Q: The target is the flagellar brake protein YcgR from Thauera aminoaromatica: MAELSTPSPASPAPLDGGRGDELEKFTLRGARQILQLLQDLITHRGLITAHTGGGHSFMTAVLKVDEERGRVVLDPSPDPQANRRALAAPRLTCVTQLDGIRIQFPLVGLGEGQDKGRPALFAPLPAEMLRLQRREFYRLQVPLAHELSCLLKAEDLARKPVEVSARVIDIGAGGVAVVVPTGAAEFVIGGTLPACRLALPDGEPIELDLEVRNLNRQTQRNGTEQLRVGLRFAALPRAADTRIQRYIFKTERALNAKARGGL
The starting binder is a nanobody: DVQLVESGGGLVQAGGSLRLSCAASGFTFSSYAMYWGRQAPGKGREWVSGISSGGGSTAYASSVKGRFTISRDNAKNTLYLQMNNLKPEDTALYYCAKSDWESGEFPYWGQGTQVTVSS
Which part of the target matters here?

A: The site combines strand residues, including His51, Val95, Arg102, Leu130, Leu132 and Arg213 to Arg217, with a loop around Glu186 to Ile189. Numbering is sequential along each chain, with no antibody scheme. All structures and outcomes here are computed predictions, untested by experiment.

Q: What does W101Y+S103W+E105S do in the binder's CDR3?

A: The starting design has no reliable placement on the target, so Trp101, Ser103 and Glu105 have no assignable contacts. The variant scores just as poorly and also fails to settle. The start remains the baseline, the design on which further mutations are made.

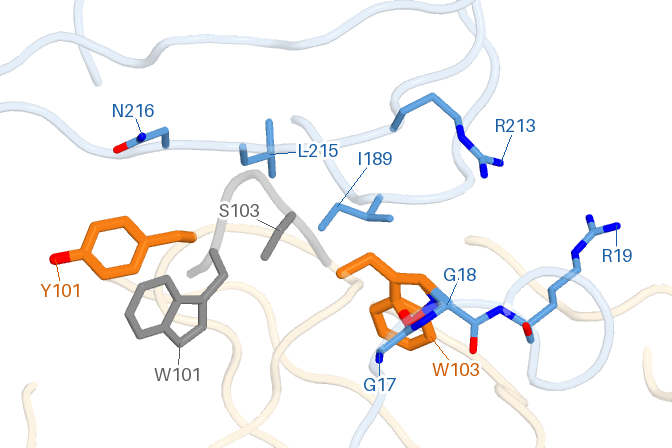
S103W and W101Y are shown near target Arg19, Ile189 and Leu215, with old side chains gray, new ones orange and target residues blue. Only one of the repeated predictions is pictured each time, with dashes for its possible hydrogen bonds; some don't hold up in repeat predictions, and the text doesn't count them.

Q: And W101Y alone?

A: Trp101 again has no defined partner. Computed binding goes up sharply, and this becomes the baseline. Tyr101 lies against target Leu215 and Arg217, and its backbone hydrogen-bonds to that of Arg217. The smaller ring probably fits along this strand more easily. The previous variant also had Tyr101, so its other mutations apparently mask the benefit.

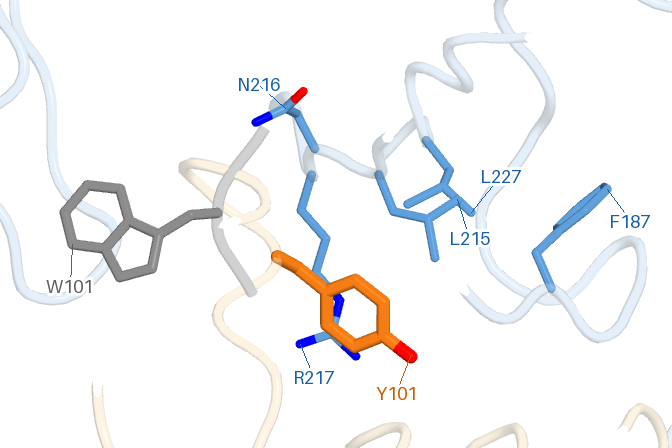
W101Y is shown with target Leu215, Asn216, Arg217 and Leu227.

Q: What about S99Q+D100T+Y101W?

A: Binder Ser99 has no lasting contact, Asp100 grazes target Leu215, and Tyr101 holds the strand as just described. The variant scores below the baseline and loses its defined placement. Restoring tryptophan is the likeliest cause, though the other mutations may contribute.

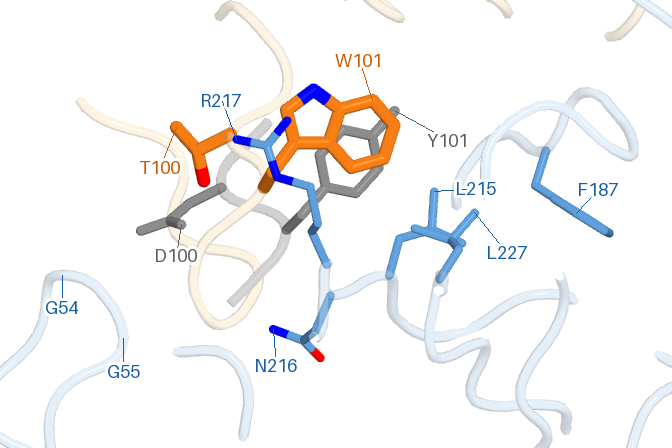
Y101W and D100T are shown with target Phe187, Leu215 and Arg217.

Q: How does E102Y fare?

A: Binder Glu102 only brushes target Asn216. The mutation is predicted to be damaging, and the binder no longer docks convincingly. A bulky ring may fit this part of the loop poorly, but the contacts offer no clear explanation.

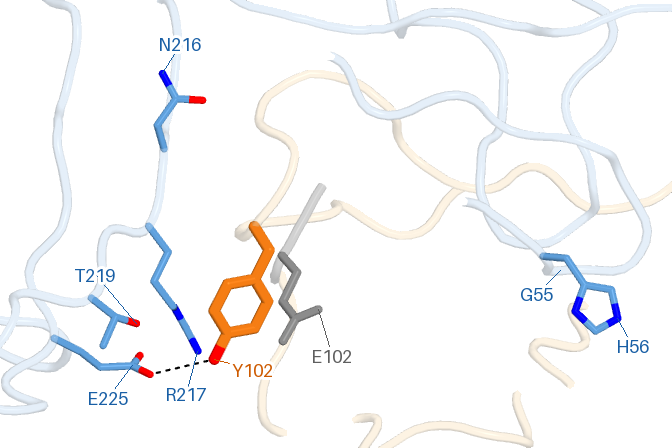
E102Y is shown with target His56, Asn216 and Arg217.

Q: And E105T, further along CDR3?

A: Binder Glu105 makes no consistent contact with the target. Computed binding goes up, and E105T is carried forward. The binder shifts, yet Thr105 finds no steady partner either. The effect may be indirect, through removal of a negative charge or a change in loop shape.

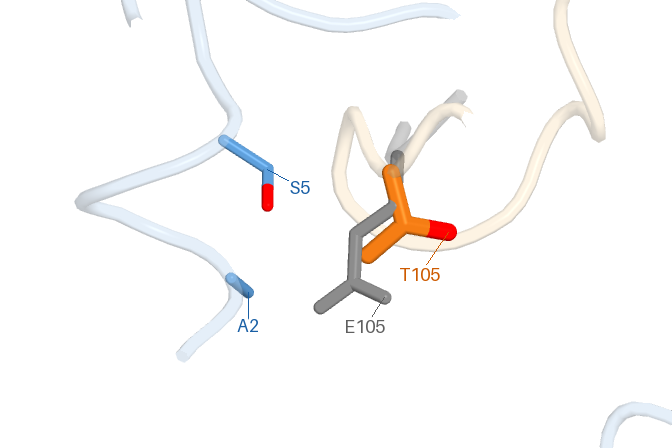
E105T is shown with target Ala2 and Ser5.

Q: What happens with G50T+S99Q?

A: Gly50 in CDR2 lightly touches target Val188, while binder Ser99 is unengaged. The pair scores below the baseline. Thr50 rests on target Val188 and Ile189 and hydrogen-bonds to the Ile189 backbone, while Gln99 skims Ile189 and Leu215. The binder moves and gains backbone hydrogen bonds elsewhere, but its Ser31, Tyr35 and Ser52 lose interactions with target Arg217, Val188 and Glu186, respectively. Adding a side chain at position 50 may displace more useful contacts than it creates.

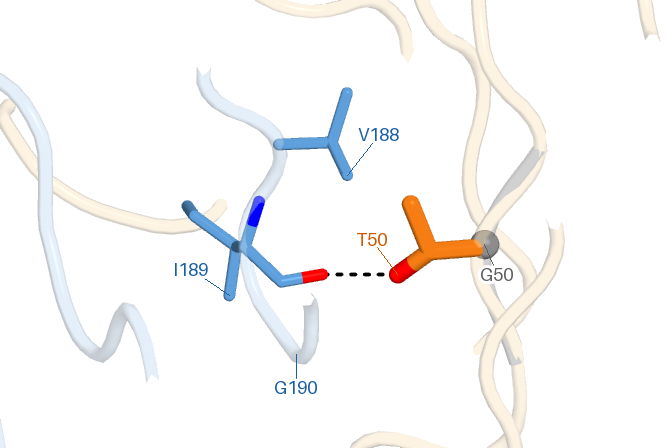
G50T is shown with target Val188, Ile189 and Gly190.

Q: What does S53K+Y101N do?

A: Binder Ser53 just reaches target Glu186, and Tyr101 lies along target Leu215, Asn216 and Arg217. Computed binding goes down steeply, leaving no dependable placement. Asparagine probably cannot replace the ring's broad packing surface, although the lysine's effect cannot be separated out.

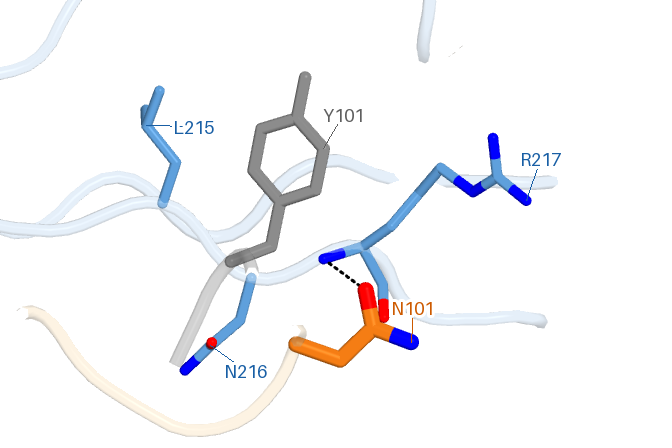
Y101N is shown with target Leu215, Asn216 and Arg217.

Q: How about Y32D+S99Q?

A: Tyr32 in CDR1 grazes target Arg217, and binder Ser99 still lacks a partner. The variant scores slightly above the baseline and replaces it. Asp32 forms a salt bridge with Arg217, and the longer Gln99 reaches the backbone of target Leu215 with a hydrogen bond. As the binder shifts, its Gly55 and Ser57 lose interactions with target Glu186, which may limit the gain.

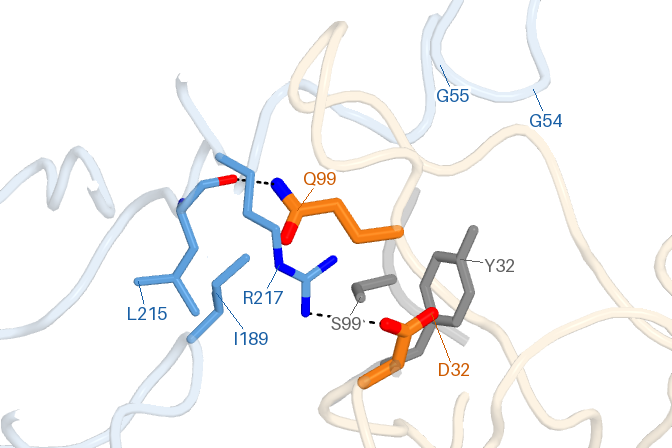
Y32D and S99Q are shown with target Ile189, Leu215 and Arg217.

Q: And D32Y+A59H?

A: Binder Asp32 holds that salt bridge, and Ala59 in CDR2 sits against target Gly190. The pair is predicted to be tolerated, with about equal binding, so the baseline stays. Tyr32 has no steady contact, while His59 meets target Val188 and Gly191. CDR3 gains backbone hydrogen bonds to target Leu215 and Asn216, and CDR2 loses contacts with target Glu186. These changes plausibly cancel.

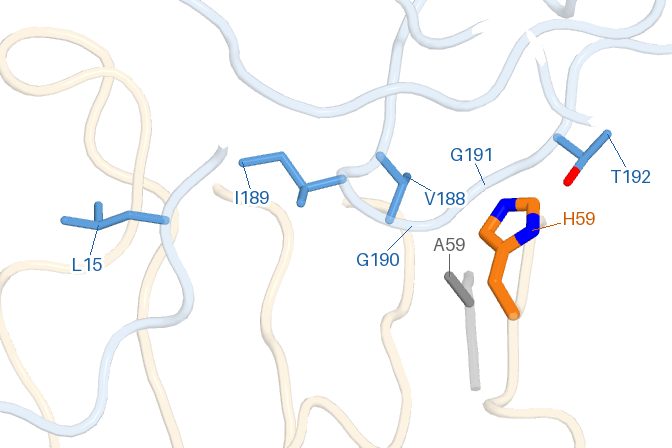
A59H is shown with target Val188, Gly190 and Gly191.

Q: What comes of D32Y+E102L+S103W?

A: Binder Asp32 pairs with target Arg217. Glu102 and Ser103 only brush target Asn216, with Glu102 also grazing Arg217. The combination is predicted to be advantageous and becomes the baseline.

Leu102 nestles against target His51 and Val95, and Trp103 against target Leu23, Arg102, Gln104, Leu130 and Leu132. Both hydrogen-bond through their backbones to target Arg102, and Leu102 also to Asn216. CDR2 regains contacts with target Glu186, while binder Tyr32 only skims Arg217. Covering this largely hydrophobic patch likely outweighs the lost salt bridge, though no single mutation can take the credit. Trp103 brings no gain in the first variant, so its value may depend on its neighbours.

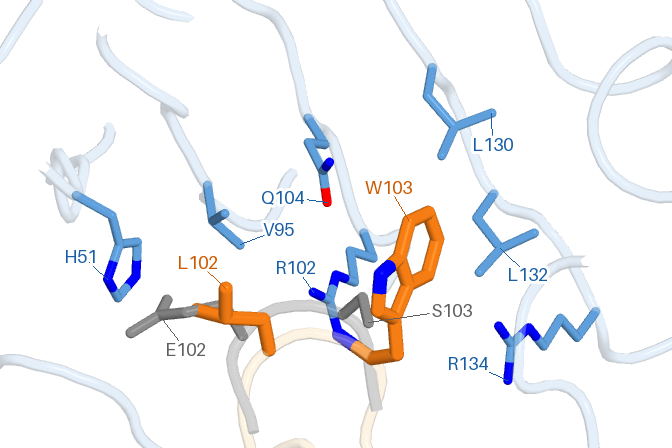
S103W and E102L are shown with target His51, Val95, Arg102, Leu130 and Leu132.

Q: What about D100E+L102P?

A: Binder Asp100 has marginal contact with target Leu215, while Leu102 provides both packing and backbone hydrogen bonds. The variant scores far below the baseline, with no credible docking. Proline lacks a backbone NH and restricts the chain's shape, so it may disrupt the loop, though Glu100 could share the blame.

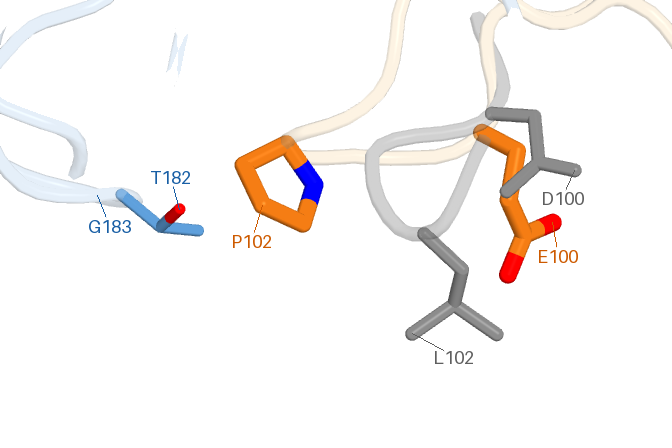
L102P and D100E are shown with target Thr182 and Gly183.

Q: How does Y35L+Y101D turn out?

A: Binder Tyr35 leans on target Val188 and Ile189 and hydrogen-bonds to the Ile189 backbone. Tyr101 covers target Leu215, Arg217 and Leu227. Replacing both is predicted to be severely damaging, and no clear placement survives. Leucine lacks the hydroxyl and aspartate offers little nonpolar surface, so two anchors probably weaken together.

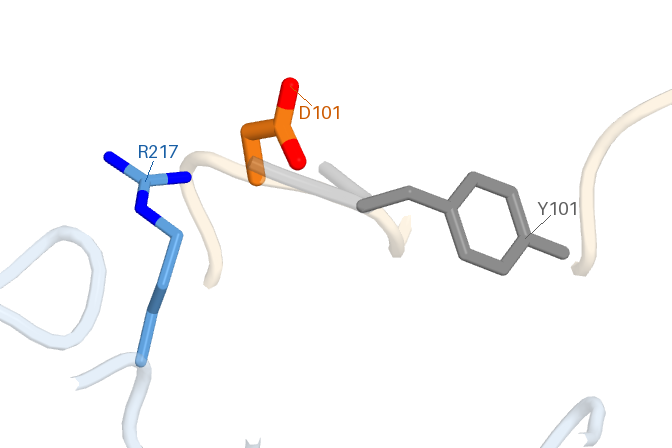
Y101D is shown with target Arg217.

Q: And S31Y+G56K?

A: Binder Ser31 and Gly56 use their backbones to hydrogen-bond with target Arg217 and Glu186, respectively. Computed binding goes down a long way, and the binder's position becomes uncertain. Lysine might seem a natural partner for Glu186, but larger side chains may crowd these close approaches, or the CDR2 turn may need glycine's flexibility.

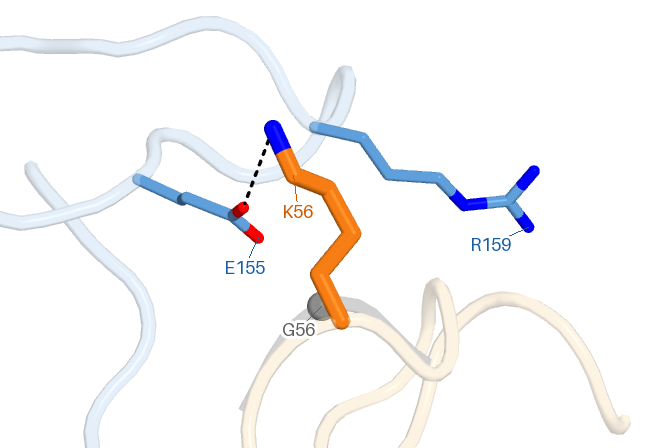
G56K is shown with target Glu155 and Arg159.

Q: What does L102E+P107D do?

A: Binder Leu102 rests on target His51 and Val95, while Pro107 has no regular contact. This variant probably scores below the baseline, which is kept. In the shifted complex, Glu102 retains the backbone hydrogen bond to target Asn216 but loses the packing and the bond to target Arg102, and Asp107 remains unengaged. A charged side chain likely suits that patch less well than leucine.

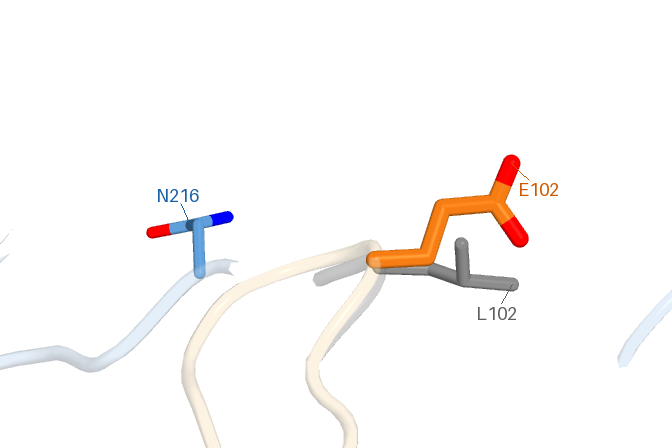
L102E is shown with target Asn216.

Q: Which design comes out best overall?

A: The one carrying S99Q+W101Y+E102L+S103W+E105T, with position 32 back to tyrosine. It scores far above the start, and its predicted interface is moderately confident.
Its sequence is: DVQLVESGGGLVQAGGSLRLSCAASGFTFSSYAMYWGRQAPGKGREWVSGISSGGGSTAYASSVKGRFTISRDNAKNTLYLQMNNLKPEDTALYYCAKQDYLWGTFPYWGQGTQVTVSS

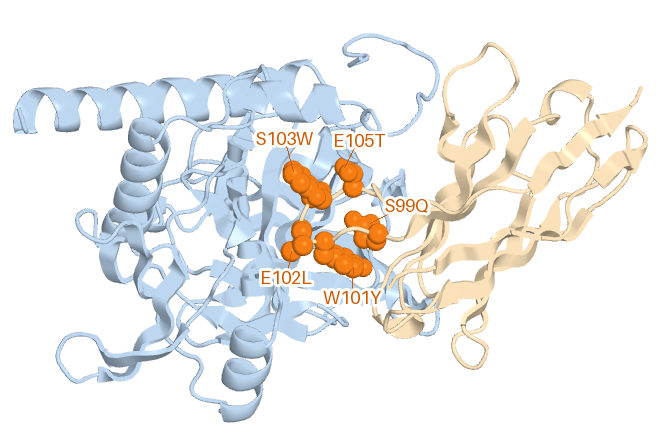
The whole final complex is shown with the target pale blue, the binder pale orange and side chains that differ from the start as orange spheres.

Q: So what does this target want from a binder?

A: The predictions favor a CDR3 that runs along target Leu215 to Arg217. Tyrosine at binder position 101 has the clearest support, with binder Gln99 and the Gly104 backbone also engaging Leu215. They favor leucine at 102 together with tryptophan at 103 to cover the patch around target Val95, Leu130 and Leu132, and threonine over glutamate at 105.

Elsewhere, binder Tyr35, Trp47, Ala59 and Phe106 supply packing against target Val188 to Gly190. The small serines and glycines of CDR2 gather around target Glu186, and the backbone of binder Ser31 meets target Arg217.

The predictions argue against tryptophan or small polar residues at binder position 101, and against tyrosine, proline and probably glutamate at 102. They also discourage replacing Tyr35 or adding bulk at 31, 50, 53 and 56. Most of these warnings come from combined mutations, so the blame on any one position is tentative.